Student: The target is the regulator of autolytic activity from Brevibacillus, possibly just one domain of it.

Target sequence: MPKGLIIRDGVRQLNKIIGMMITQELSEVGITMPQISVMRKIKDGPMTIGQLSKDLYLSCSTVSGIVDRLEREGYIERVRDTADRRVVWIHITNKFEEMANSIPVMQKEYFTELIKDLSEEEIDKIVDALQLLIRQFEKRIEERT

Starting binder: MRTPEELEKLDVLRDAFYRGRDMAKEHAEEVDEGRFRFYVQVAIAELAEERGMSAADLSLFYANEGQSDLEAEFFEIYRELQ

Backbone model:
Amino acid sequence: MPKGLIIRDGVRQLNKIIGMMITQELSEVGITMPQISVMRKIKDGPMTIGQLSKDLYLSCSTVSGIVDRLEREGYIERVRDTADRRVVWIHITNKFEEMANSIPVMQKEYFTELIKDLSEEEIDKIVDALQLLIRQFEKRIEERT
Amino acid sequence: MRTPEELEKLDVLRDAFYRGRDMAKEHAEEVDEGRFRFYVQVAIAELAEERGMSAADLSLFYANEGQSDLEAEFFEIYRELQ
Repeated sequence: MPKGLIIRDGVRQLNKIIGMMITQELSEVGITMPQISVMRKIKDGPMTIGQLSKDLYLSCSTVSGIVDRLEREGYIERVRDTADRRVVWIHITNKFEEMANSIPVMQKEYFTELIKDLSEEEIDKIVDALQLLIRQFEKRIEERT
Repeated sequence: MRTPEELEKLDVLRDAFYRGRDMAKEHAEEVDEGRFRFYVQVAIAELAEERGMSAADLSLFYANEGQSDLEAEFFEIYRELQ
């Protein structure tokens, strides 16, 4: 049994399970993955459509559509820059903060809670294995450049 | 046995795969599986709006389909992007 295939399939399965958990939580509050991705980007400060387009690898028209839906639902607002009124910032609202605080997957403690039943030794093994795998793949990427 | 509502969702999800492929072609020369899944989620949201459907329900329906023929179609399209 090739252990490289076991690793590949394990990583794929884990990513799929995490995605299912996120989707289930978002569906309960009526929020989509693209909306949460924009919300995560502007959580720590306002951004423009152009900045979001660059950071999310989406066209400006696609980002504008996501932002329009968030604005319609009251999660964000457009605010013109006081110094240069041609610049429009996308700001979070109080409704945004209330929603973000109610979604477990948005909390820093979320993954800690998922693994709370594991021993410290089991957690350390997982962290070490992931770090080793990450470093190995980064090495291979560097070799190709 | 699939209901008419479920068949409509499957059709919309297939349309989302192709729209997500088009987004991938516009923005990245190297698209990994996670990035393509993200583009598909964006396409699901757009198509749901256009057709008066819940994007959250479509996304949940897709997540619950598991290892269906849809997942095979997803990977066929993903392979084309490589």

Tutor: All the structures and outcomes here are computed predictions, and none has been measured.

Student: What does F75P do? The binder's Phe75, in helix 3, rests against the target's Arg12.

Tutor: It gives a predicted loss, so the starting design remains the incumbent. Pro75 makes no lasting contact with the target. Proline also lacks the backbone NH that a helix uses for hydrogen bonding, so it may disturb helix 3.

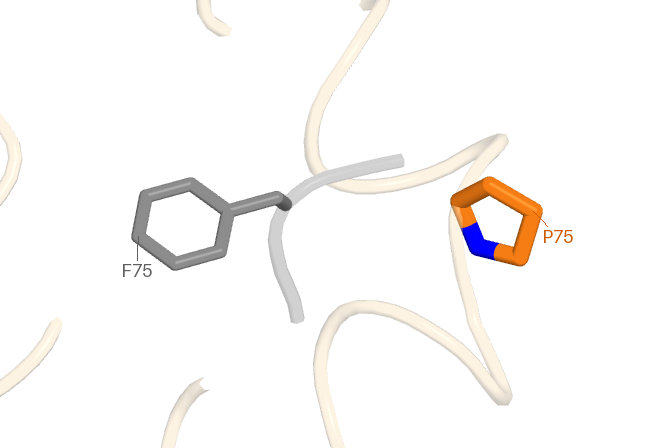
F75P, with the old binder overlaid on the new pose, in the colours of all close-ups: old side chain gray, new orange, and target residues blue, though none is near enough here. The close-ups each come from a single predicted structure, whose polar contacts are dashed; the discussion ignores those that don't recur across predictions.

Student: What about V42I with F75M? Val42, in binder helix 2, lies against the target's Pro34 and Leu58, and Phe75 against its Arg12.

Tutor: This variant comes out behind in the prediction. Ile42 keeps both partners and reaches the target's Thr62, while Met75 lets go of Arg12. Either change could be responsible.

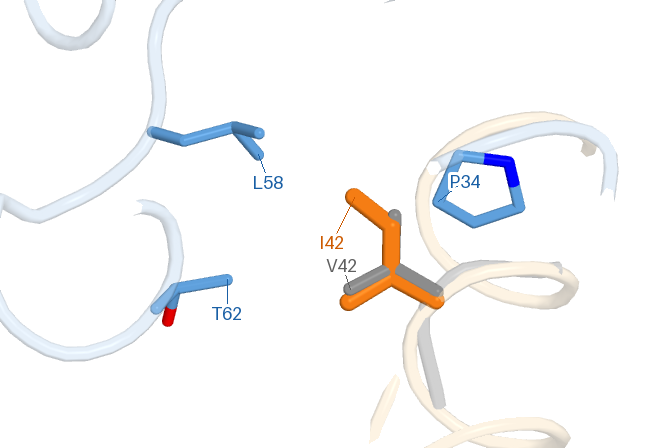
V42I beside the target's Pro34, Leu58 and Thr62.

Student: And N64F? Asn64, in binder helix 3, only grazes the target's Gln24.

Tutor: Predicted affinity is higher, and this becomes the incumbent. Phe64 lies against the target's Met20 and Gln24. The ring probably helps by covering nonpolar surface that the small, polar asparagine leaves open.

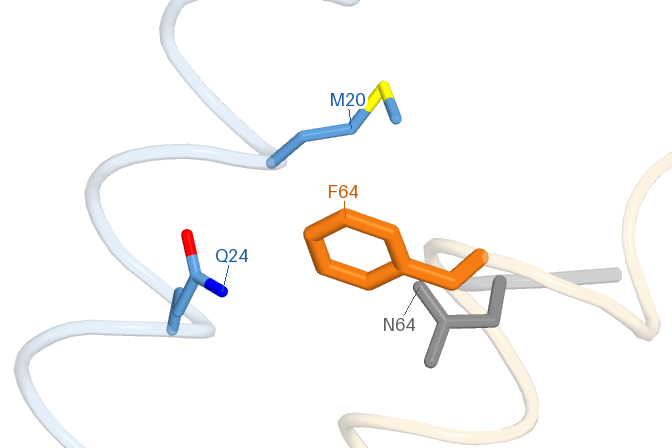
N64F with the target's Met20 and Gln24.

Student: Suppose helix 2 takes R35Y, F38Y and V42I. Arg35 touches the target's Tyr57, Phe38 its Ser37 and Leu58, and Val42 its Pro34 and Leu58.

Tutor: The predicted loss is large. The binder finds no reliable placement, so I cannot describe new contacts. Reshaping this much of one helix face may spoil its fit, but no single change can be blamed.

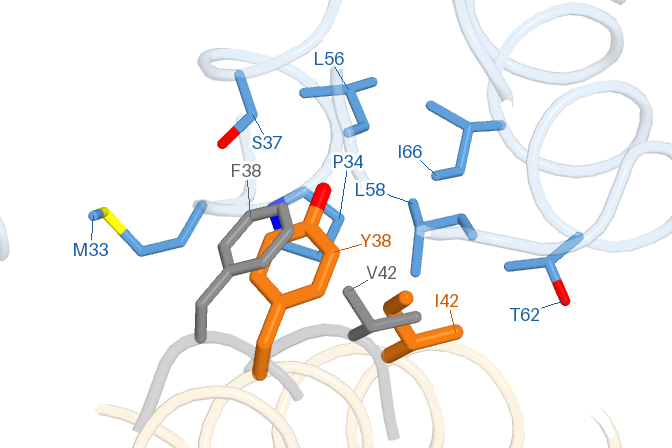
F38Y and V42I among the target's Met33, Pro34, Ser37, Leu56, Leu58, Thr62 and Ile66.

Student: How does F38Y fare with A56G and L60K? Phe38 meets the target's Ser37 and Leu58. In binder helix 3, Ala56 touches the target's Ser27, and Leu60 its Thr23, Gln24 and Ser27.

Tutor: It falls far behind in the prediction. Tyr38 contacts the target's Met33, Leu56 and Leu58 and hydrogen-bonds to the Leu56 backbone, but leaves Ser37. Gly56 hardly reaches Ser27, and Lys60 keeps only that serine. The tyrosine may shift the fit, or glycine may loosen the helix; the new hydrogen bond does not rescue the combination.

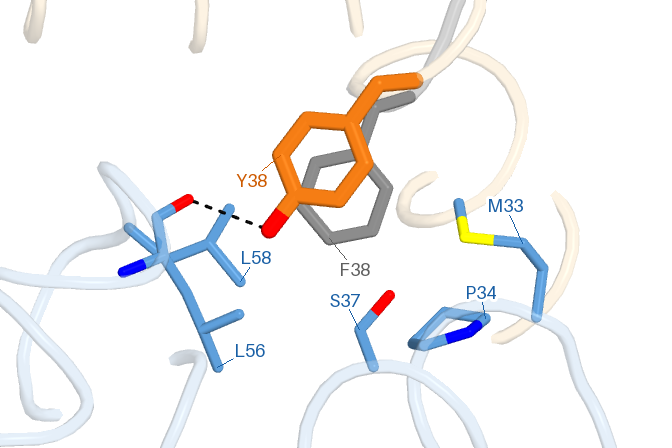
F38Y with the target's Met33, Pro34, Ser37, Leu56 and Leu58.

Student: What of A45D with L60A? Ala45, in binder helix 2, sits by the target's Thr32, and Leu60 covers its Thr23, Gln24 and Ser27.

Tutor: The pair brings a predicted gain and is carried forward. Asp45 hydrogen-bonds to Thr32 and also touches the target's Pro34, while Ala60 just brushes Thr23 and Ser27. A carboxylate accepting a bond from threonine is a plausible benefit, though the two changes are not separated.

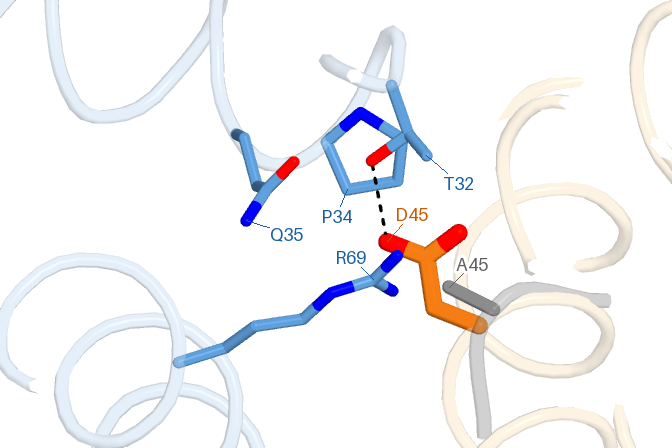
A45D near the target's Thr32, Pro34, Gln35 and Arg69.

Student: Take G20A, Q41D and Q67R. Gly20, in binder helix 1, has no regular target partner. Gln41, in helix 2, touches the target's Met33 and Pro34, and Gln67, in helix 3, skims its Lys16.

Tutor: This variant comes out ahead in the prediction and is the new incumbent. Ala20 still has no partner, Asp41 keeps the same ones, and Arg67 lies against Lys16 despite their like charges. The contacts do not readily explain the gain. Alanine might steady helix 1, but that is only an inference.

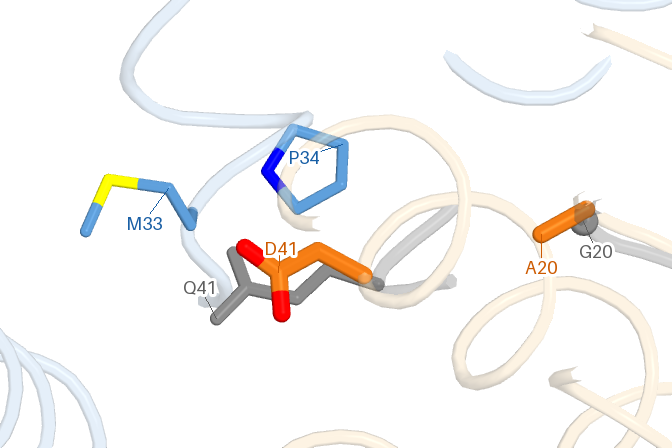
Q41D and G20A, with the target's Met33 and Pro34.

Student: And D41M with A55K? Asp41 contacts the target's Met33 and Pro34, while Ala55, in binder helix 3, scarcely reaches its Thr32.

Tutor: Predicted affinity is lower. Met41 has the same partners as the aspartate, and Lys55 comes up against the target's Arg69. Repulsion there could be the cost, although the incumbent tolerates a like-charge pair elsewhere and the methionine may contribute.

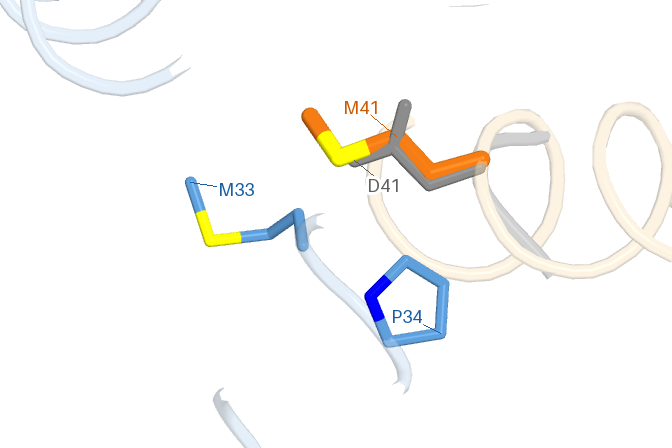
D41M beside the target's Met33 and Pro34.

Student: What happens with F75L alone, replacing the ring that touches the target's Arg12?

Tutor: The prediction is essentially unchanged, and the incumbent stays. Leu75 has no persistent target contact, so touching Arg12 from here seems dispensable. That suggests the earlier loss with proline owes more to the helix backbone.

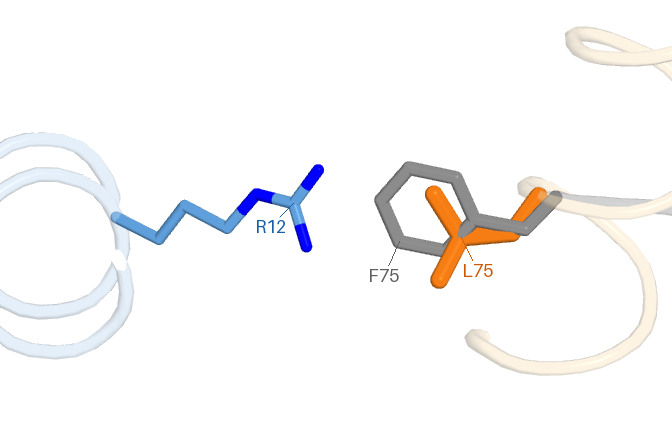
F75L and the target's Arg12.

Student: What if both V42A and F75A are made? Val42 meets the target's Pro34 and Leu58, and Phe75 its Arg12.

Tutor: That is a predicted loss. Ala42 barely reaches its partners, and Ala75 has none. The binder's Asp45 also trades close contact with the target's Thr32 and Pro34 for a salt bridge to its Arg69. Since leucine gives up Arg12 harmlessly, I suspect a gap at position 42, though alanine at 75 could matter too.

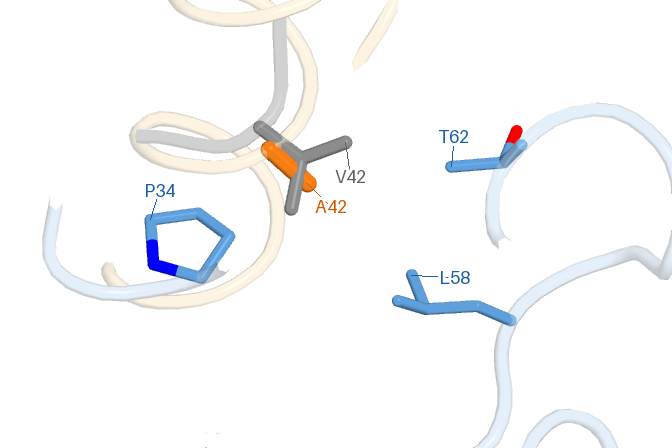
V42A with the target's Pro34, Leu58 and Thr62.

Student: How about E46K? Glu46, in binder helix 2, lightly touches the target's Thr62 and Arg69.

Tutor: It comes out behind in the prediction. Lys46 only brushes Thr62, and the binder's Asp45 forms a salt bridge with Arg69. Reversing the charge near that arginine probably turns attraction into repulsion, so even a residue with little contact can matter.

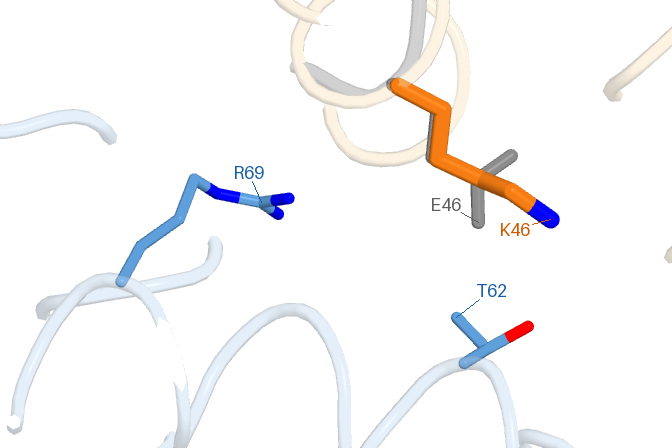
E46K near the target's Thr62 and Arg69.

Student: Consider E33V, A55L and F75E. Glu33, in binder helix 2, forms a salt bridge with the target's Arg12, which Phe75 also touches. Ala55 grazes the target's Thr32.

Tutor: Predicted affinity is much lower. Neither Val33 nor Glu75 holds on to the target, although Leu55 now rests on Thr32. The binder's His27 also loses its hydrogen bond to the target's Tyr57 backbone. Abandoning Arg12 from both positions may hurt, but the wider rearrangement leaves the cause uncertain.

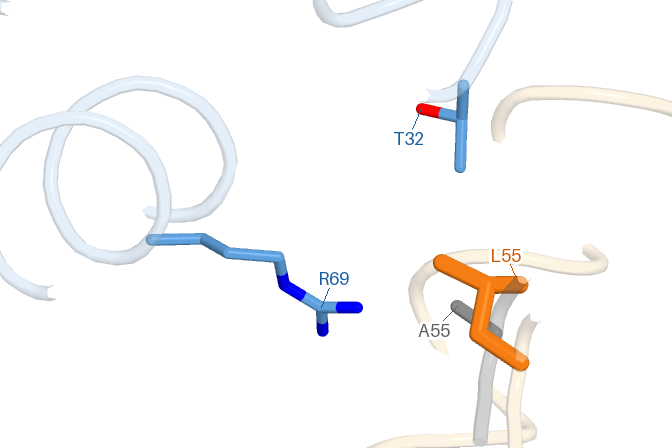
A55L with the target's Thr32 and Arg69.

Student: What do H27N, E29P and F75W do together? His27, in binder helix 1, touches the target's Tyr57 and Leu58 and hydrogen-bonds to the Tyr57 backbone. Glu29, in a binder loop, touches Tyr57, and Phe75 meets the target's Arg12.

Tutor: They come out about level in the prediction, so the incumbent is kept. Asn27 retains both neighbours and bonds instead to the target's Ser59 backbone. Pro29 loses contact, and Trp75 stays against Arg12. One backbone bond may substitute for another, though opposing effects could also cancel.

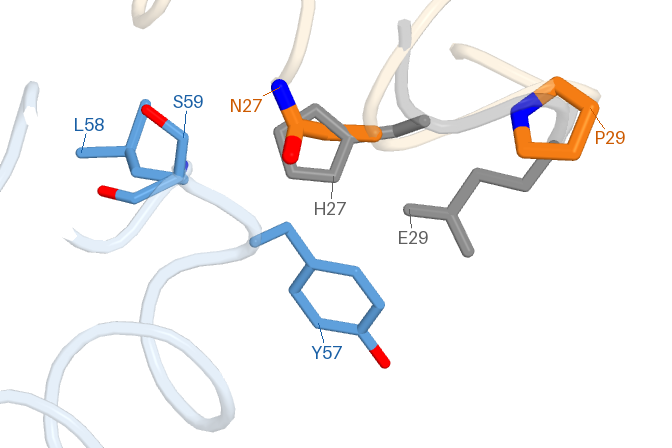
H27N and E29P beside the target's Tyr57, Leu58 and Ser59.

Student: And R35K, Y39H and E46R, all in helix 2? Arg35 bonds to the target's Leu56 backbone and touches its Tyr57. Tyr39 bonds to the Tyr57 backbone and touches the target's Leu58. Glu46 skims its Thr62 and Arg69.

Tutor: The result is a large predicted loss. Lys35 still touches Tyr57 and His39 has only glancing contacts, so both backbone bonds are gone. Arg46 just brushes Thr62. The shorter side chains at 35 and 39 probably cannot reach their bonding partners, and a positive charge at 46 may add to the cost, as with E46K.

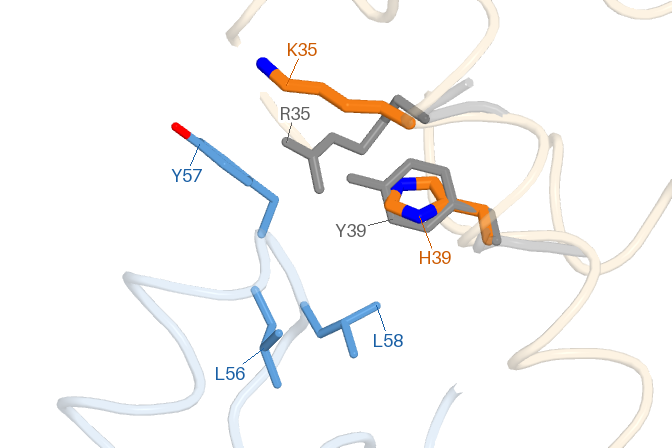
Y39H and R35K with the target's Leu56, Tyr57 and Leu58.

Student: What about D45E with A60L? Asp45 hydrogen-bonds to the target's Thr32 and touches its Pro34, while Ala60 grazes its Thr23 and Ser27.

Tutor: Predicted affinity hardly moves, and the incumbent stands. Glu45 keeps the Thr32 bond, adds one to the target's Gln35 and forms a salt bridge with its Arg69. Leu60 again covers the target's Thr23, Gln24 and Ser27. Either acid seems to serve at 45, and extra contacts need not bring a gain.

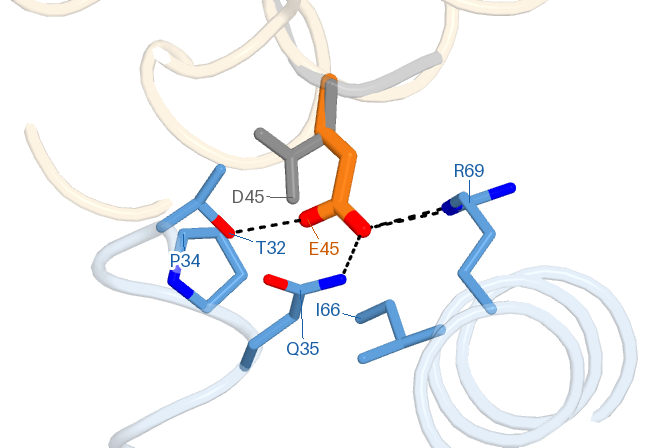
D45E among the target's Thr32, Pro34, Gln35, Ile66 and Arg69.

Student: How does F64M fare? Phe64 lies against the target's Met20 and Gln24.

Tutor: There is a predicted loss. Met64 retains Gln24 but misses Met20, and the binder's Arg67 slips off the target's Lys16. Like asparagine, methionine fails to cover Met20, which supports the idea that the broad ring suits this patch.

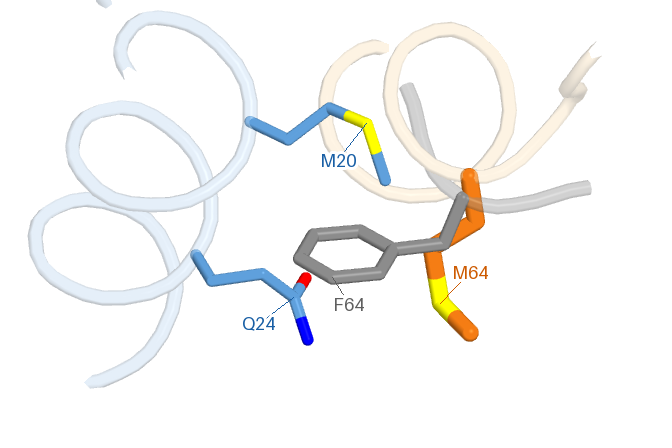
F64M with the target's Met20 and Gln24.

Student: What of H27I, D45S and E49D? His27 bonds to the target's Tyr57 backbone, and Asp45 to its Thr32. Glu49, in binder helix 2, touches the target's Arg69 and forms a salt bridge with its Arg72.

Tutor: This variant trails in the prediction. Ile27 lies against the target's Tyr57 and Leu58, but its side chain cannot hydrogen-bond. Ser45 only skims the target's Thr32 and Pro34, and Asp49 pairs with Arg69 in place of Arg72. The lost polar links probably matter, though their shares are unknown.

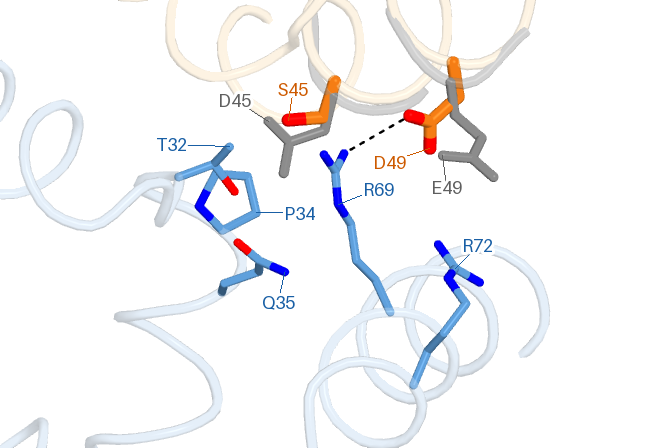
D45S and E49D near the target's Thr32, Pro34, Gln35, Arg69 and Arg72.

Student: And V42L with A60H? Val42 contacts the target's Pro34 and Leu58, and Ala60 brushes its Thr23 and Ser27.

Tutor: Predicted affinity is lower. Leu42 keeps Pro34 but leaves Leu58 for the target's Thr62 and Ile66, while His60 hydrogen-bonds to its Gln24. The binder's His27 and Tyr39 lose their bonds to the target's Tyr57 backbone, although Arg35 gains one. The added bulk at either position may shift the binder against that loop.

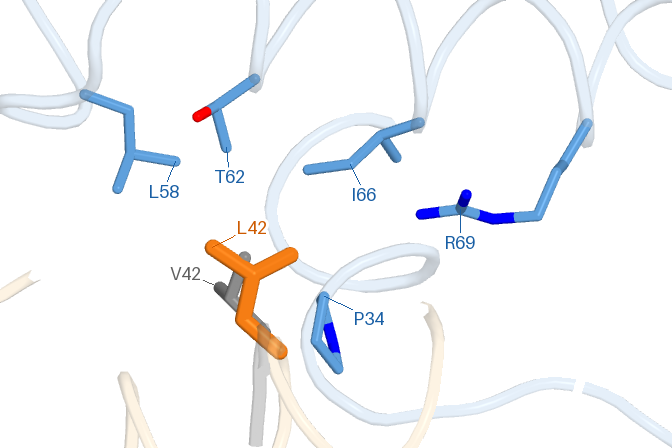
V42L with the target's Pro34, Leu58, Thr62, Ile66 and Arg69.

Student: Which design is best overall?

Tutor: The one carrying G20A, Q41D, A45D, L60A, N64F and Q67R. It comes out far ahead of the start in the prediction, with a confidently modelled interface.

Final binder: MRTPEELEKLDVLRDAFYRARDMAKEHAEEVDEGRFRFYVDVAIDELAEERGMSAADLSAFYAFEGRSDLEAEFFEIYRELQ

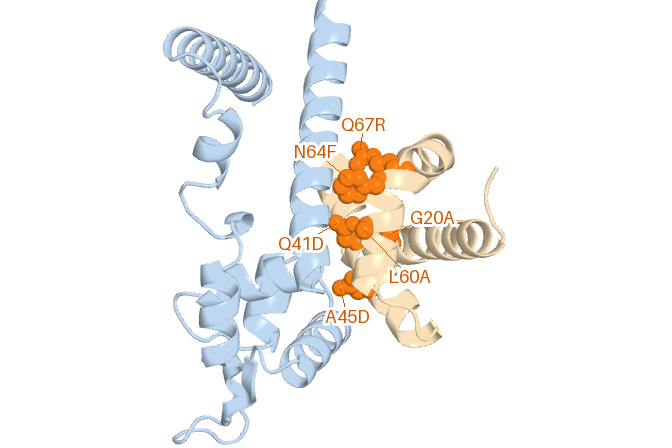
The final complex, with the target pale blue, the binder pale orange and side chains that differ from the start as orange spheres.

Student: So what does this target want from a binder?

Tutor: The predictions favor a close nonpolar fit bordered by polar links. The binder's Phe38 and Val42 cover the target's Pro34 and Leu58, while its His27, Arg35 and Tyr39 hydrogen-bond to the backbone of the target's Leu56 and Tyr57. Evidence for these comes from combined changes. The clearest single preference is an aromatic ring at binder position 64, over the target's Met20 and Gln24.

Acids are favored at binder position 45, by the target's Thr32, at 46 and 49, near its Arg69 and Arg72, and probably at 33, by its Arg12. Binder position 60 appears to accept alanine or leucine, and 75 accepts leucine and probably tryptophan.

The predictions argue against proline at binder position 75 and a positive charge at 46. More tentatively, they discourage tyrosine at 38, resizing Val42, and giving up the hydrogen bonds to the target's loop around Tyr57.